Biochemist: What is the target, and where does the binder sit on it?

Structural biologist: It is a Nudix hydrolase domain-containing protein from Pseudomonadota, possibly just one domain of it. The site spans a hydrophobic patch on its strands, a glutamate-rich helix and nearby loops. All structures and effects on binding here are computed, not measured.

Biochemist: The target sequence is: MHNQAICEAHPASQGEREVVAAILTHLGRVGLFRRSARVTGDVGYWHCITGFLPVAADPLKHAILEIWEETNIAESRLELSKRTILDLKSEDGKLWRVHAFHFQSQVDAVHLNWENDACCWVQVEQIGALATVSWFEKVLEALLVI

The starting minibinder, 89 residues long, is: QRTFFGRNDDDADQIYRGLKRIFRKMRRNGVDNEEADRIVGRLFPALARLARSGNIEEFIEAVEEAIDTLSPSEIVELIEQAIARLESQ

Modelled complex:
């Protein structure tokens, strides 16, 4: 198994191409979120909780902030299960550093903000029936969710 | 060509980042989620229009600076007035 991004150096200080990606699970089901028309790209495709990482921000704290903003799930309801870093190349050739997190959530009730227009909680085997963003399976695999 | 977050151009990326910055600032300063969402819904088309003129960053920074001195209701009023001004151009 080979990840092209592992072989390339990514400038860690370049915050414009650093993101967080948080996979939420509740009682073994994966939370999927459908991108709204107000976000950039892949409108209507399913993904996880994501956001651009501000310069000098702590990736874990930022992921928790993004979860709260986009789902209303508070930090006290989350348990971190795994984190990792992926360097992924987008189709336009740009290299992105993805700070990936898997959180177990005590709740599946969400209140979505403007960034996502739908949420569902599915078994891992059901994910393939949904139109997900192109990088989604790589993040799931890196976090050992699948 | 697509970026990591899908098919984008620089204007689309600027609009999203601006919306997120203003949304986050509103929430940090006590505007509740539903009201902040409503404001973003009005702000999106206004920023999309402004991005074609190239002045979106100055607008975002001005709003961010003003929010720090205002109550939640004053923040909503400020941003609604700013949107209305953009819509009249």
């Amino acid at each position: 198994m080979h990840n092209q991004a592992i072989c390339e150096a990514h400038p860690a200080s370049q915050g414009e191409r650093e993101v967080v990606a948080a996979i939420l699970t509740h009682l073994g089901r994966v939370g999927l979120f459908r991108r709204s028309a107000r976000v950039t790209g892949d409108v209507g495709y399913w993904h996880c909780i994501t956001g651009f990482l501000p310069v000098a921000a702590d990736p874990l704290k930022h992921a928790i902030l993004e979860i709260w903003e986009e789902t209303n799930i508070a930090e006290s309801r989350l348990e971190l299960s795994k984190r990792t870093i992926l360097d992924l190349k987008s189709e336009d050739g740009k290299l992105w550093r993805v700070h990936a997190f898997h959180f177990q959530s005590q709740v599946d009730a969400v209140h979505l903000n403007w960034e996502n227009d739908a949420c569902c909680w599915v078994q891992v085997e059901q994910i393939g029936a949904l139109a997900t963003v192109s990088w989604f399976e790589k993040v799931l695999e890196a976090l050992l969710v699948i | 060509q697509r970026t990591f977050f899908g098919r984008n151009d620089d204007d689309a990326d600027q609009i999203y980042r601006g919306l997120k910055r203003i949304f986050r600032k509103m929430r940090r300063n006590g505007v509740d989620n539903e009201e902040a969402d409503r404001i973003v819904g009005r702000l999106f088309p206004a920023l999309a229009r402004l991005a074609r003129s190239g002045n979106i960053e100055e607008f975002i920074e001005a709003v961010e600076e003003a929010i720090d001195t205002l109550s939640p209701s004053e923040i909503v009023e400020l941003i609604e007035q700013a949107i209305a001004r953009l819509e009249s151009q």

How do they meet?

Structural biologist: Binder Phe4 and Phe5, in the N-terminal loop, lie on the hydrophobic patch. Lys20 and Arg24 in binder helix 1 face the glutamates, while helices 1 and 2 together surround target Trp114.

Biochemist: What do the binder mutations p.Lys20Glu, p.Arg27Lys and p.Val40Thr do?

Structural biologist: Predicted affinity falls sharply, and the binder has no reliable placement. Its original Lys20 forms salt bridges with target Glu66, Glu69, Glu70 and Glu115, so a glutamate there is probably repelled. Binder Arg27 and Val40 rest on target Trp68 and Trp114, respectively, and their replacement may also matter.

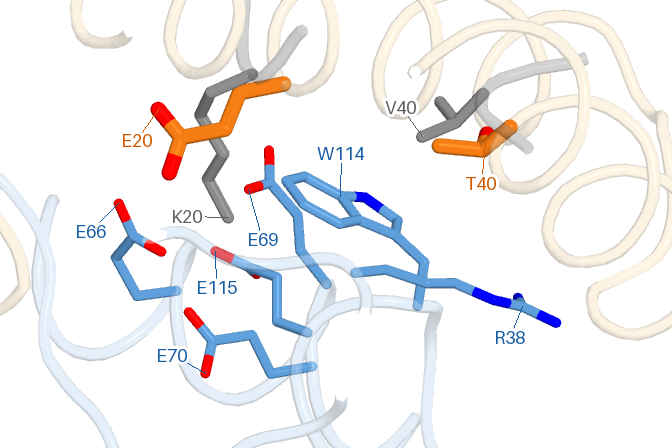
Binder p.Lys20Glu and p.Val40Thr with target Glu66, Glu69, Glu70, Trp114 and Glu115; old side chains are gray, new ones orange and target residues blue. Only one of the repeated predictions is pictured each time, with dashes for its possible hydrogen bonds; only those that persist from model to model count as bonds in the text.

Biochemist: And p.Leu19Lys, p.Arg28Ala and p.Glu34Phe?

Structural biologist: The modelled interaction gets much weaker, with no dependable pose. Binder Arg28 and Glu34 only graze the target, whereas Leu19 lies against target Trp114. A charge at that hydrophobic contact is a plausible cause, though it isn't isolated.

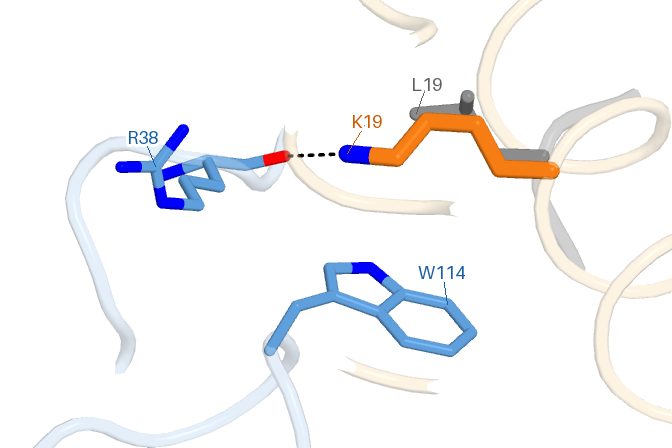
Binder p.Leu19Lys with target Arg38 and Trp114.

Biochemist: What about p.Asn33Gln alone?

Structural biologist: Predicted binding is improved, making this the best design so far. In binder helix 2, Asn33 hydrogen-bonds to target His111, while Gln33 bonds to the backbone of target Leu112. The extra methylene may let the amide reach a better partner. Binder Ala12 also gains contact with target Thr40, although binder Phe23 and Arg27 loosen from target Glu69 and Trp68.

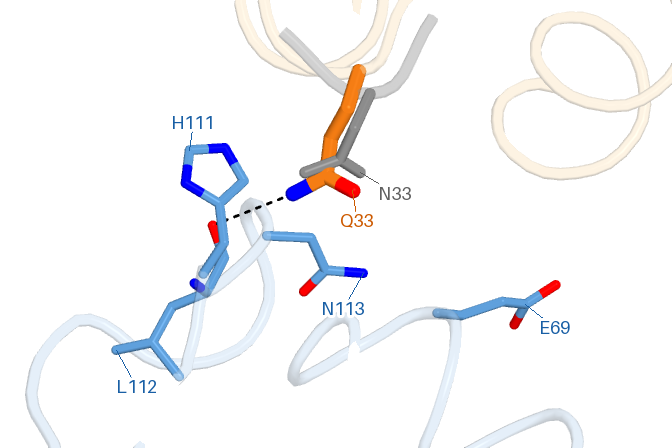
Binder p.Asn33Gln with target His111, Leu112 and Asn113.

Biochemist: Keeping Gln33, what happens with p.Arg2Tyr, p.Lys20Asn and p.Asp37Tyr?

Structural biologist: Predicted affinity is far lower, and the pose is uncertain. Neutral asparagine cannot reproduce binder Lys20's salt bridges, and tyrosine may be too bulky where binder Asp37 hydrogen-bonds to the backbone of target Trp114. Binder Arg2, against target Asp42, is replaced too, so the causes can't be separated.

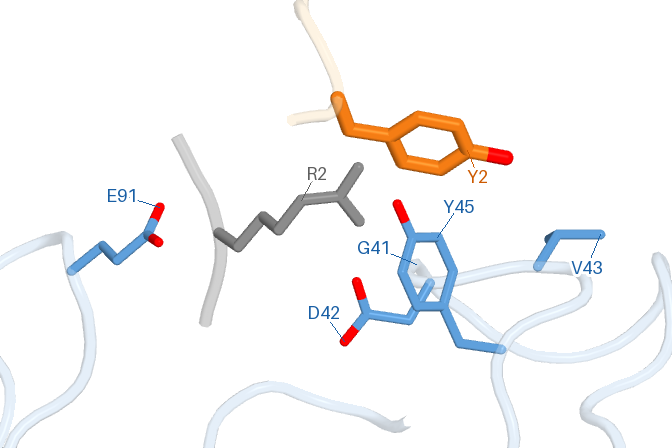
Binder p.Arg2Tyr, overlaid on the earlier pose, with target Asp42 and Glu91.

Biochemist: How do p.Phe4Val, p.Arg24Lys and p.Val40Met fare?

Structural biologist: Predicted binding is greatly reduced, with no trustworthy arrangement of the complex. Binder Phe4 nestles among target Val19, Leu88, Trp96, Val98 and Trp135, a space valine may underfill. The other mutations could disturb binder Arg24's salt bridges to target Glu66 and Glu69, or crowd target Trp114.

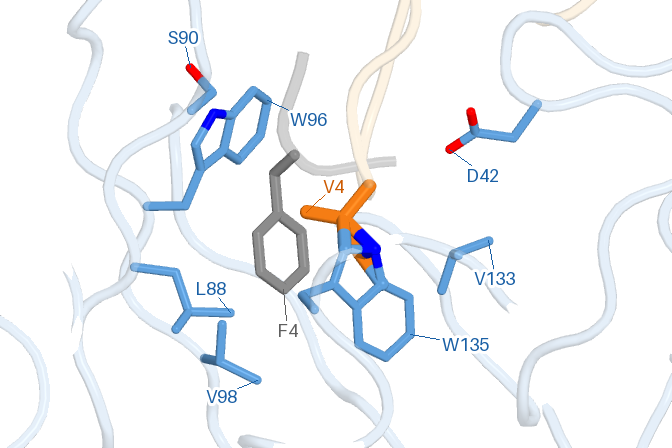
Binder p.Phe4Val with target Leu88, Trp96, Val98 and Trp135.

Biochemist: What does p.Asp13Arg do?

Structural biologist: Predicted affinity falls steeply. Asp13, in binder helix 1, only brushes target Thr40 and Phe52, while arginine makes a salt bridge with target Glu16. Binder Ala12 loses its contact with target Thr40, but other packing is gained, so the contacts don't explain the fall.

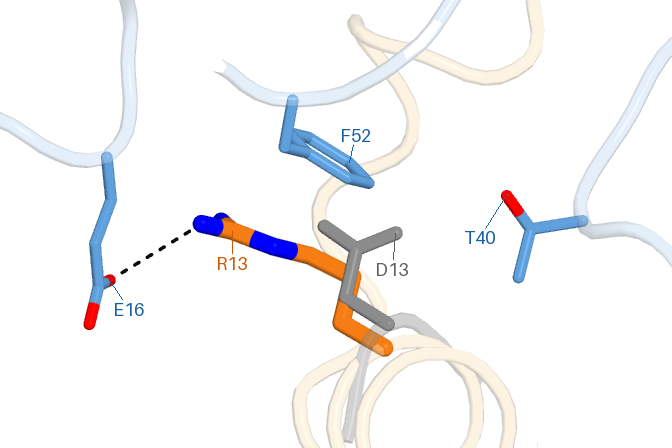
Binder p.Asp13Arg with target Glu16, Thr40 and Phe52.

Biochemist: And p.Phe5Trp?

Structural biologist: Predicted binding is essentially unchanged. Both rings touch target Val19 and Thr50, and tryptophan also reaches target Trp135. The patch seems to accept a larger aromatic without rewarding it, so the binder keeps Phe5.

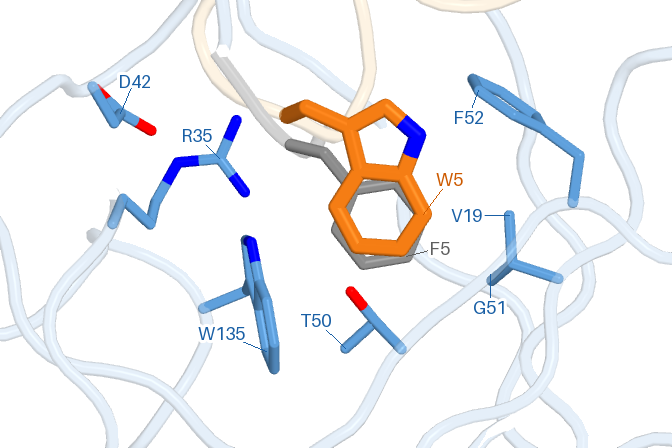
Binder p.Phe5Trp with target Val19, Thr50 and Trp135.

Biochemist: What comes of p.Arg2Leu, p.Phe5Gln and p.Arg24Ile?

Structural biologist: A much weaker modelled interaction, without a settled pose. Glutamine puts a polar group where binder Phe5 meets target Val19, and isoleucine cannot pair with the target glutamates as binder Arg24 does. Either could contribute, as could replacing binder Arg2.

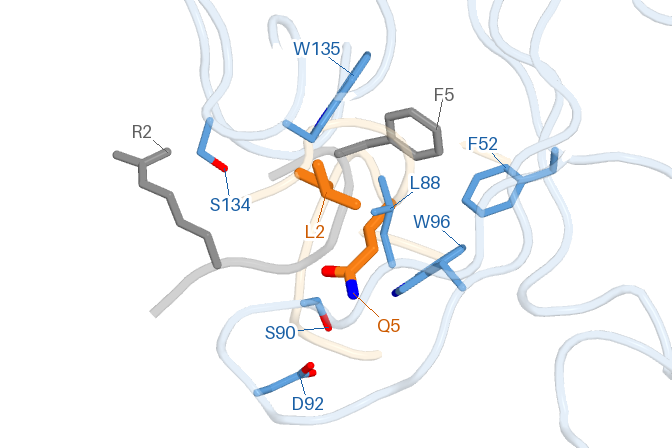
Binder p.Arg2Leu and p.Phe5Gln, overlaid on the earlier pose, with target Phe52, Trp96 and Trp135.

Biochemist: How about p.Arg2Lys, p.Arg24Trp and p.Val40Glu?

Structural biologist: Predicted affinity is much lower, and the new contacts can't be assigned reliably. Binder position 2 keeps its charge, but position 24 loses the charge that pairs with target Glu66 and Glu69. Position 40 acquires a carboxylate, probably a poor neighbor for target Trp114.

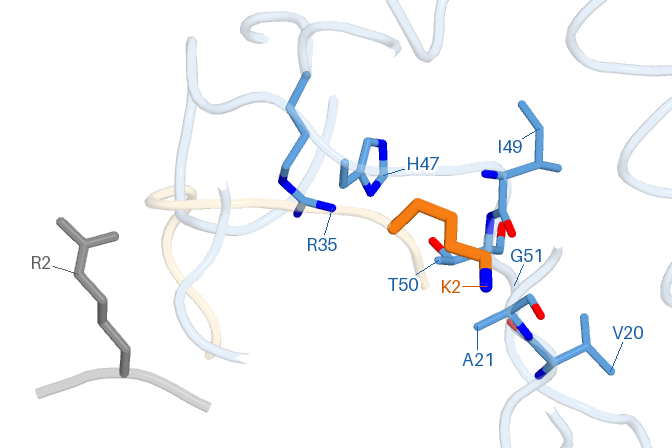
Binder p.Arg2Lys, overlaid on the earlier pose, with target Arg35, His47 and Thr50.

Biochemist: And p.Leu19Phe, p.Phe23Asn and p.Arg27Asn?

Structural biologist: The modelled interaction gets far weaker, leaving the binder's position unclear. Its Leu19 and Phe23 both lean on target Trp114, while its Arg27 only skims target Trp68. Enlarging one hydrophobic residue and making the other small and polar may spoil the fit around Trp114.

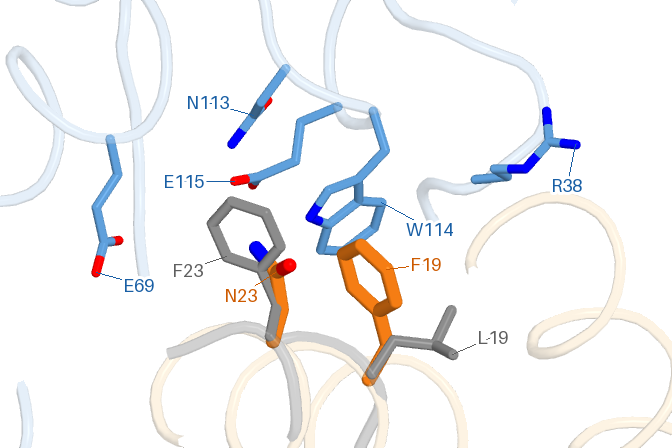
Binder p.Phe23Asn and p.Leu19Phe, overlaid on the earlier pose, with target Asn113 and Trp114.

Biochemist: What happens with p.Arg2Ala, p.Arg17Ile and p.Ile79Leu?

Structural biologist: Predicted affinity stays about level, and the variant isn't kept. The pose shifts, and binder position 2 lets go of target Asp42 and Glu91. Binder Ile17 retains arginine's contact with target Phe52 but not its hydrogen bond to target Glu16's backbone. Neither residue at binder position 79 holds a target contact. The lost interactions appear dispensable in this combination.

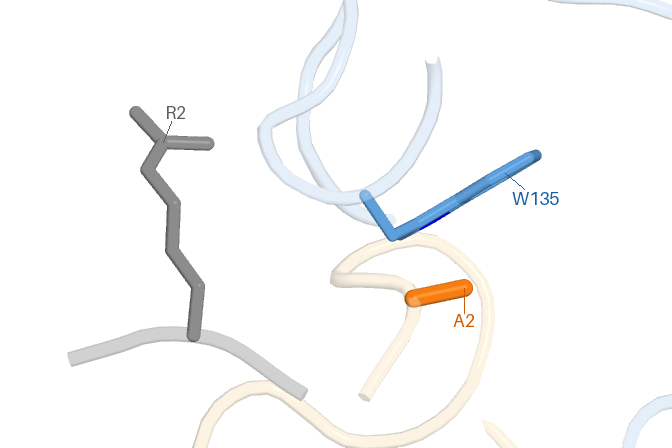
Binder p.Arg2Ala with target Trp135, the old binder overlaid on the new pose.

Biochemist: What about p.Arg2Leu, p.Asp10Glu and p.Arg27Gln?

Structural biologist: Predicted binding is sharply reduced. Binder position 2 trades target Asp42 and Glu91 for Trp135. Binder position 10 loses a faint contact with target Lys94, and binder Gln27 still only skims target Trp68. These modest changes don't account for so large an effect.

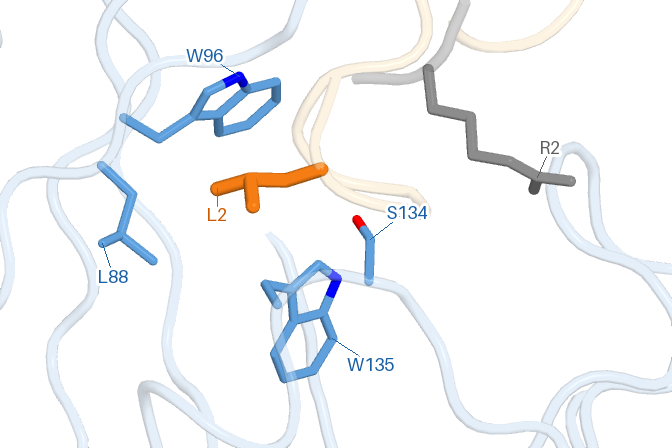
Binder p.Arg2Leu with target Trp96 and Trp135, the old binder overlaid on the new pose.

Biochemist: And p.Arg2Ala, p.Phe5Gly and p.Leu19Gly?

Structural biologist: Predicted affinity falls. The glycines give up binder Phe5's packing against target Val19 and Thr50, and binder Leu19's against target Trp114. Binder Ala2 moves onto Val19 and makes backbone hydrogen bonds to target Arg35 and Thr50, which may partly compensate.

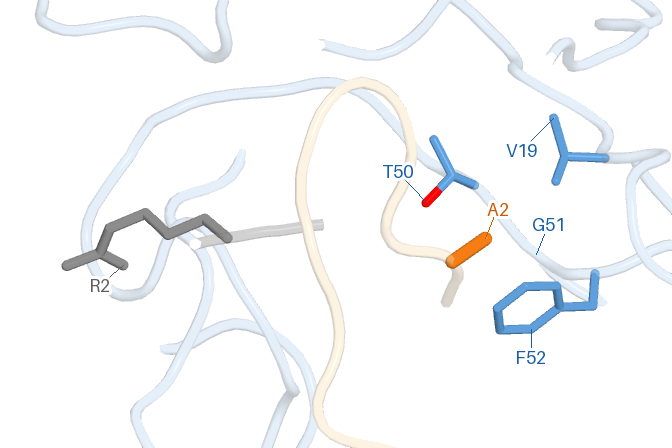
Binder p.Arg2Ala with target Val19 and Thr50, the old binder overlaid on the new pose.

Biochemist: How do p.Gln1Ser, p.Thr3Tyr and p.Phe4Leu fare?

Structural biologist: The modelled interaction gets stronger, and this becomes the best design so far. Binder Gln1 and Thr3 hardly engage the target, whereas Ser1 hydrogen-bonds to target Asp42 and Ser134, and Tyr3 rests on target Asp92. Binder Leu4 keeps target Leu88, Trp96 and Trp135 and adds Ser90, while binder Phe5 takes over target Val98. The loop may fit better as a whole, but no single mutation can be credited.

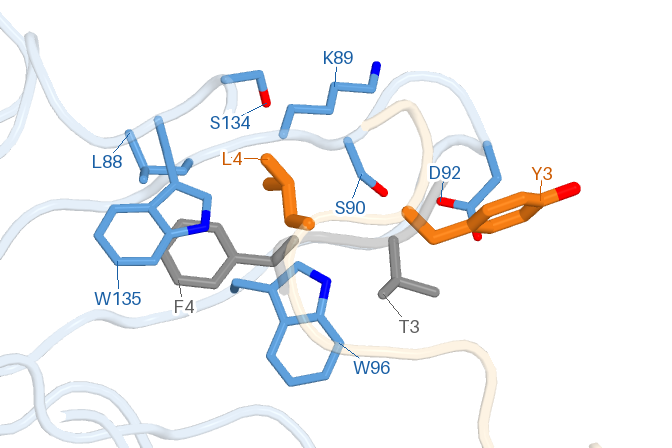
Binder p.Phe4Leu and p.Thr3Tyr with target Leu88, Asp92, Trp96 and Trp135.

Biochemist: On that background, what do p.Asn8Glu, p.Ala12Gly and p.Ala48Gln do?

Structural biologist: Predicted affinity rises, so all three carry forward. In the binder loop, Asn8 has no stable partner, but Glu8 forms a salt bridge with target Arg17, which may outweigh repulsion from nearby target Glu16. Binder Ser1 also gains a backbone hydrogen bond to target Asp42. Binder position 12 still only brushes target Thr40, and position 48 stays unengaged, though either could act indirectly.

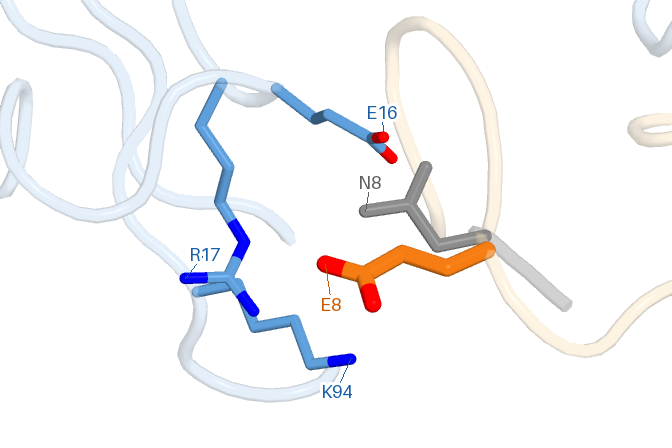
Binder p.Asn8Glu with target Glu16, Arg17 and Lys94.

Biochemist: What about p.Phe5Leu, p.Gln33Met and p.Glu34Gln?

Structural biologist: Predicted affinity is far lower than for the best design so far. Binder position 5 leaves target Trp96, Val98 and Trp135 for Thr50 and Phe52. Binder Met33 still touches target His111 but lacks glutamine's hydrogen bonds to it and to target Leu112, and binder position 34 loses its own bond to His111. Both the lost aromatic packing and the lost polar contacts could matter.

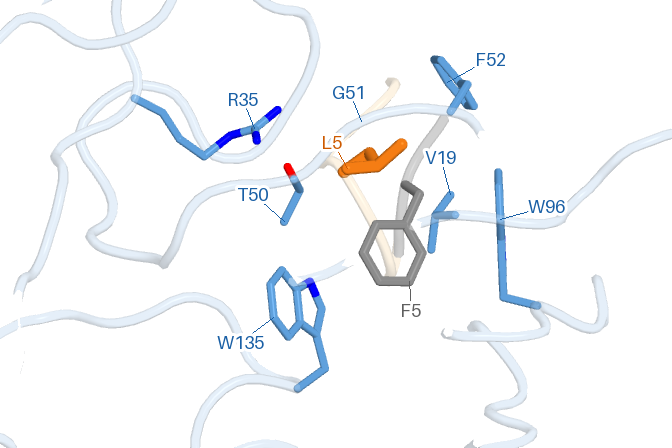
Binder p.Phe5Leu with target Val19, Thr50, Phe52 and Trp96.

Biochemist: And p.Arg17Phe, p.Leu19Glu and p.Gln33Ile?

Structural biologist: Predicted binding is greatly reduced, and the pose shifts. Binder Phe17 keeps the contact with target Phe52. Binder Glu19 gains a salt bridge to target Arg38, but sets a charge against target Trp114, while binder Ile33 loses the hydrogen bonds to target His111 and Leu112. Those costs plausibly exceed the gain.

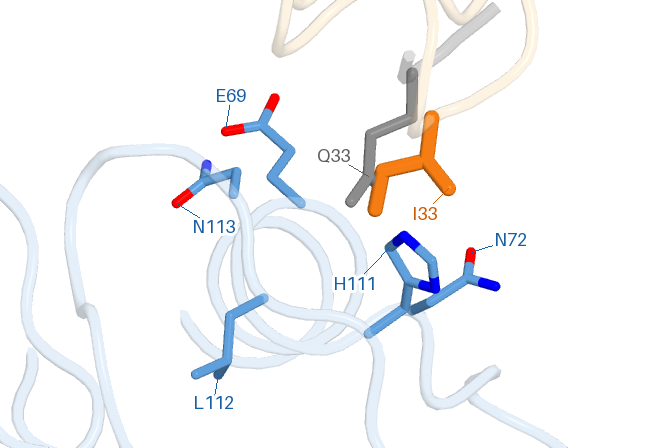
Binder p.Gln33Ile with target Asn72, His111 and Leu112.

Biochemist: Which design is best overall?

Structural biologist: The one combining p.Asn33Gln, p.Gln1Ser, p.Thr3Tyr, p.Phe4Leu, p.Asn8Glu, p.Ala12Gly and p.Ala48Gln. Its predicted affinity is far higher than the starting design's, and its interface is modelled with confidence.

Its sequence is: SRYLFGREDDDGDQIYRGLKRIFRKMRRNGVDQEEADRIVGRLFPALQRLARSGNIEEFIEAVEEAIDTLSPSEIVELIEQAIARLESQ

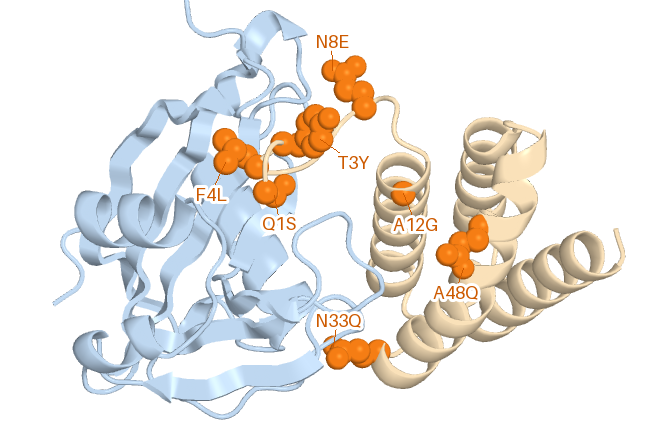
The whole final complex, with the target pale blue, the binder pale orange and side chains that differ from the start as orange spheres.

Biochemist: So what does this target want from a binder?

Structural biologist: The predictions favor sizeable hydrophobic residues in the patch around target Trp96 and Trp135: leucine or phenylalanine at binder position 4, and an aromatic at 5. They favor positive binder Lys20 and Arg24 facing the glutamates, and nonpolar Leu19, Phe23 and Val40 around target Trp114, with binder Tyr16 alongside and Asp37 bonding to that tryptophan's backbone. Much of this is inferred from contacts and combined mutations.

The clearest single preference is glutamine at binder position 33, whose amide reaches the backbone of target Leu112. Binder Ser1, Tyr3 and Glu8 add contacts from the loop and belong to favored combinations. The predictions argue against arginine at binder position 13, and against combinations that remove the positive charge at 20 or 24, put charged or polar groups at 19, 23 or 40, shrink 5, or make 33 hydrophobic. A new salt bridge alone does not guarantee higher predicted affinity.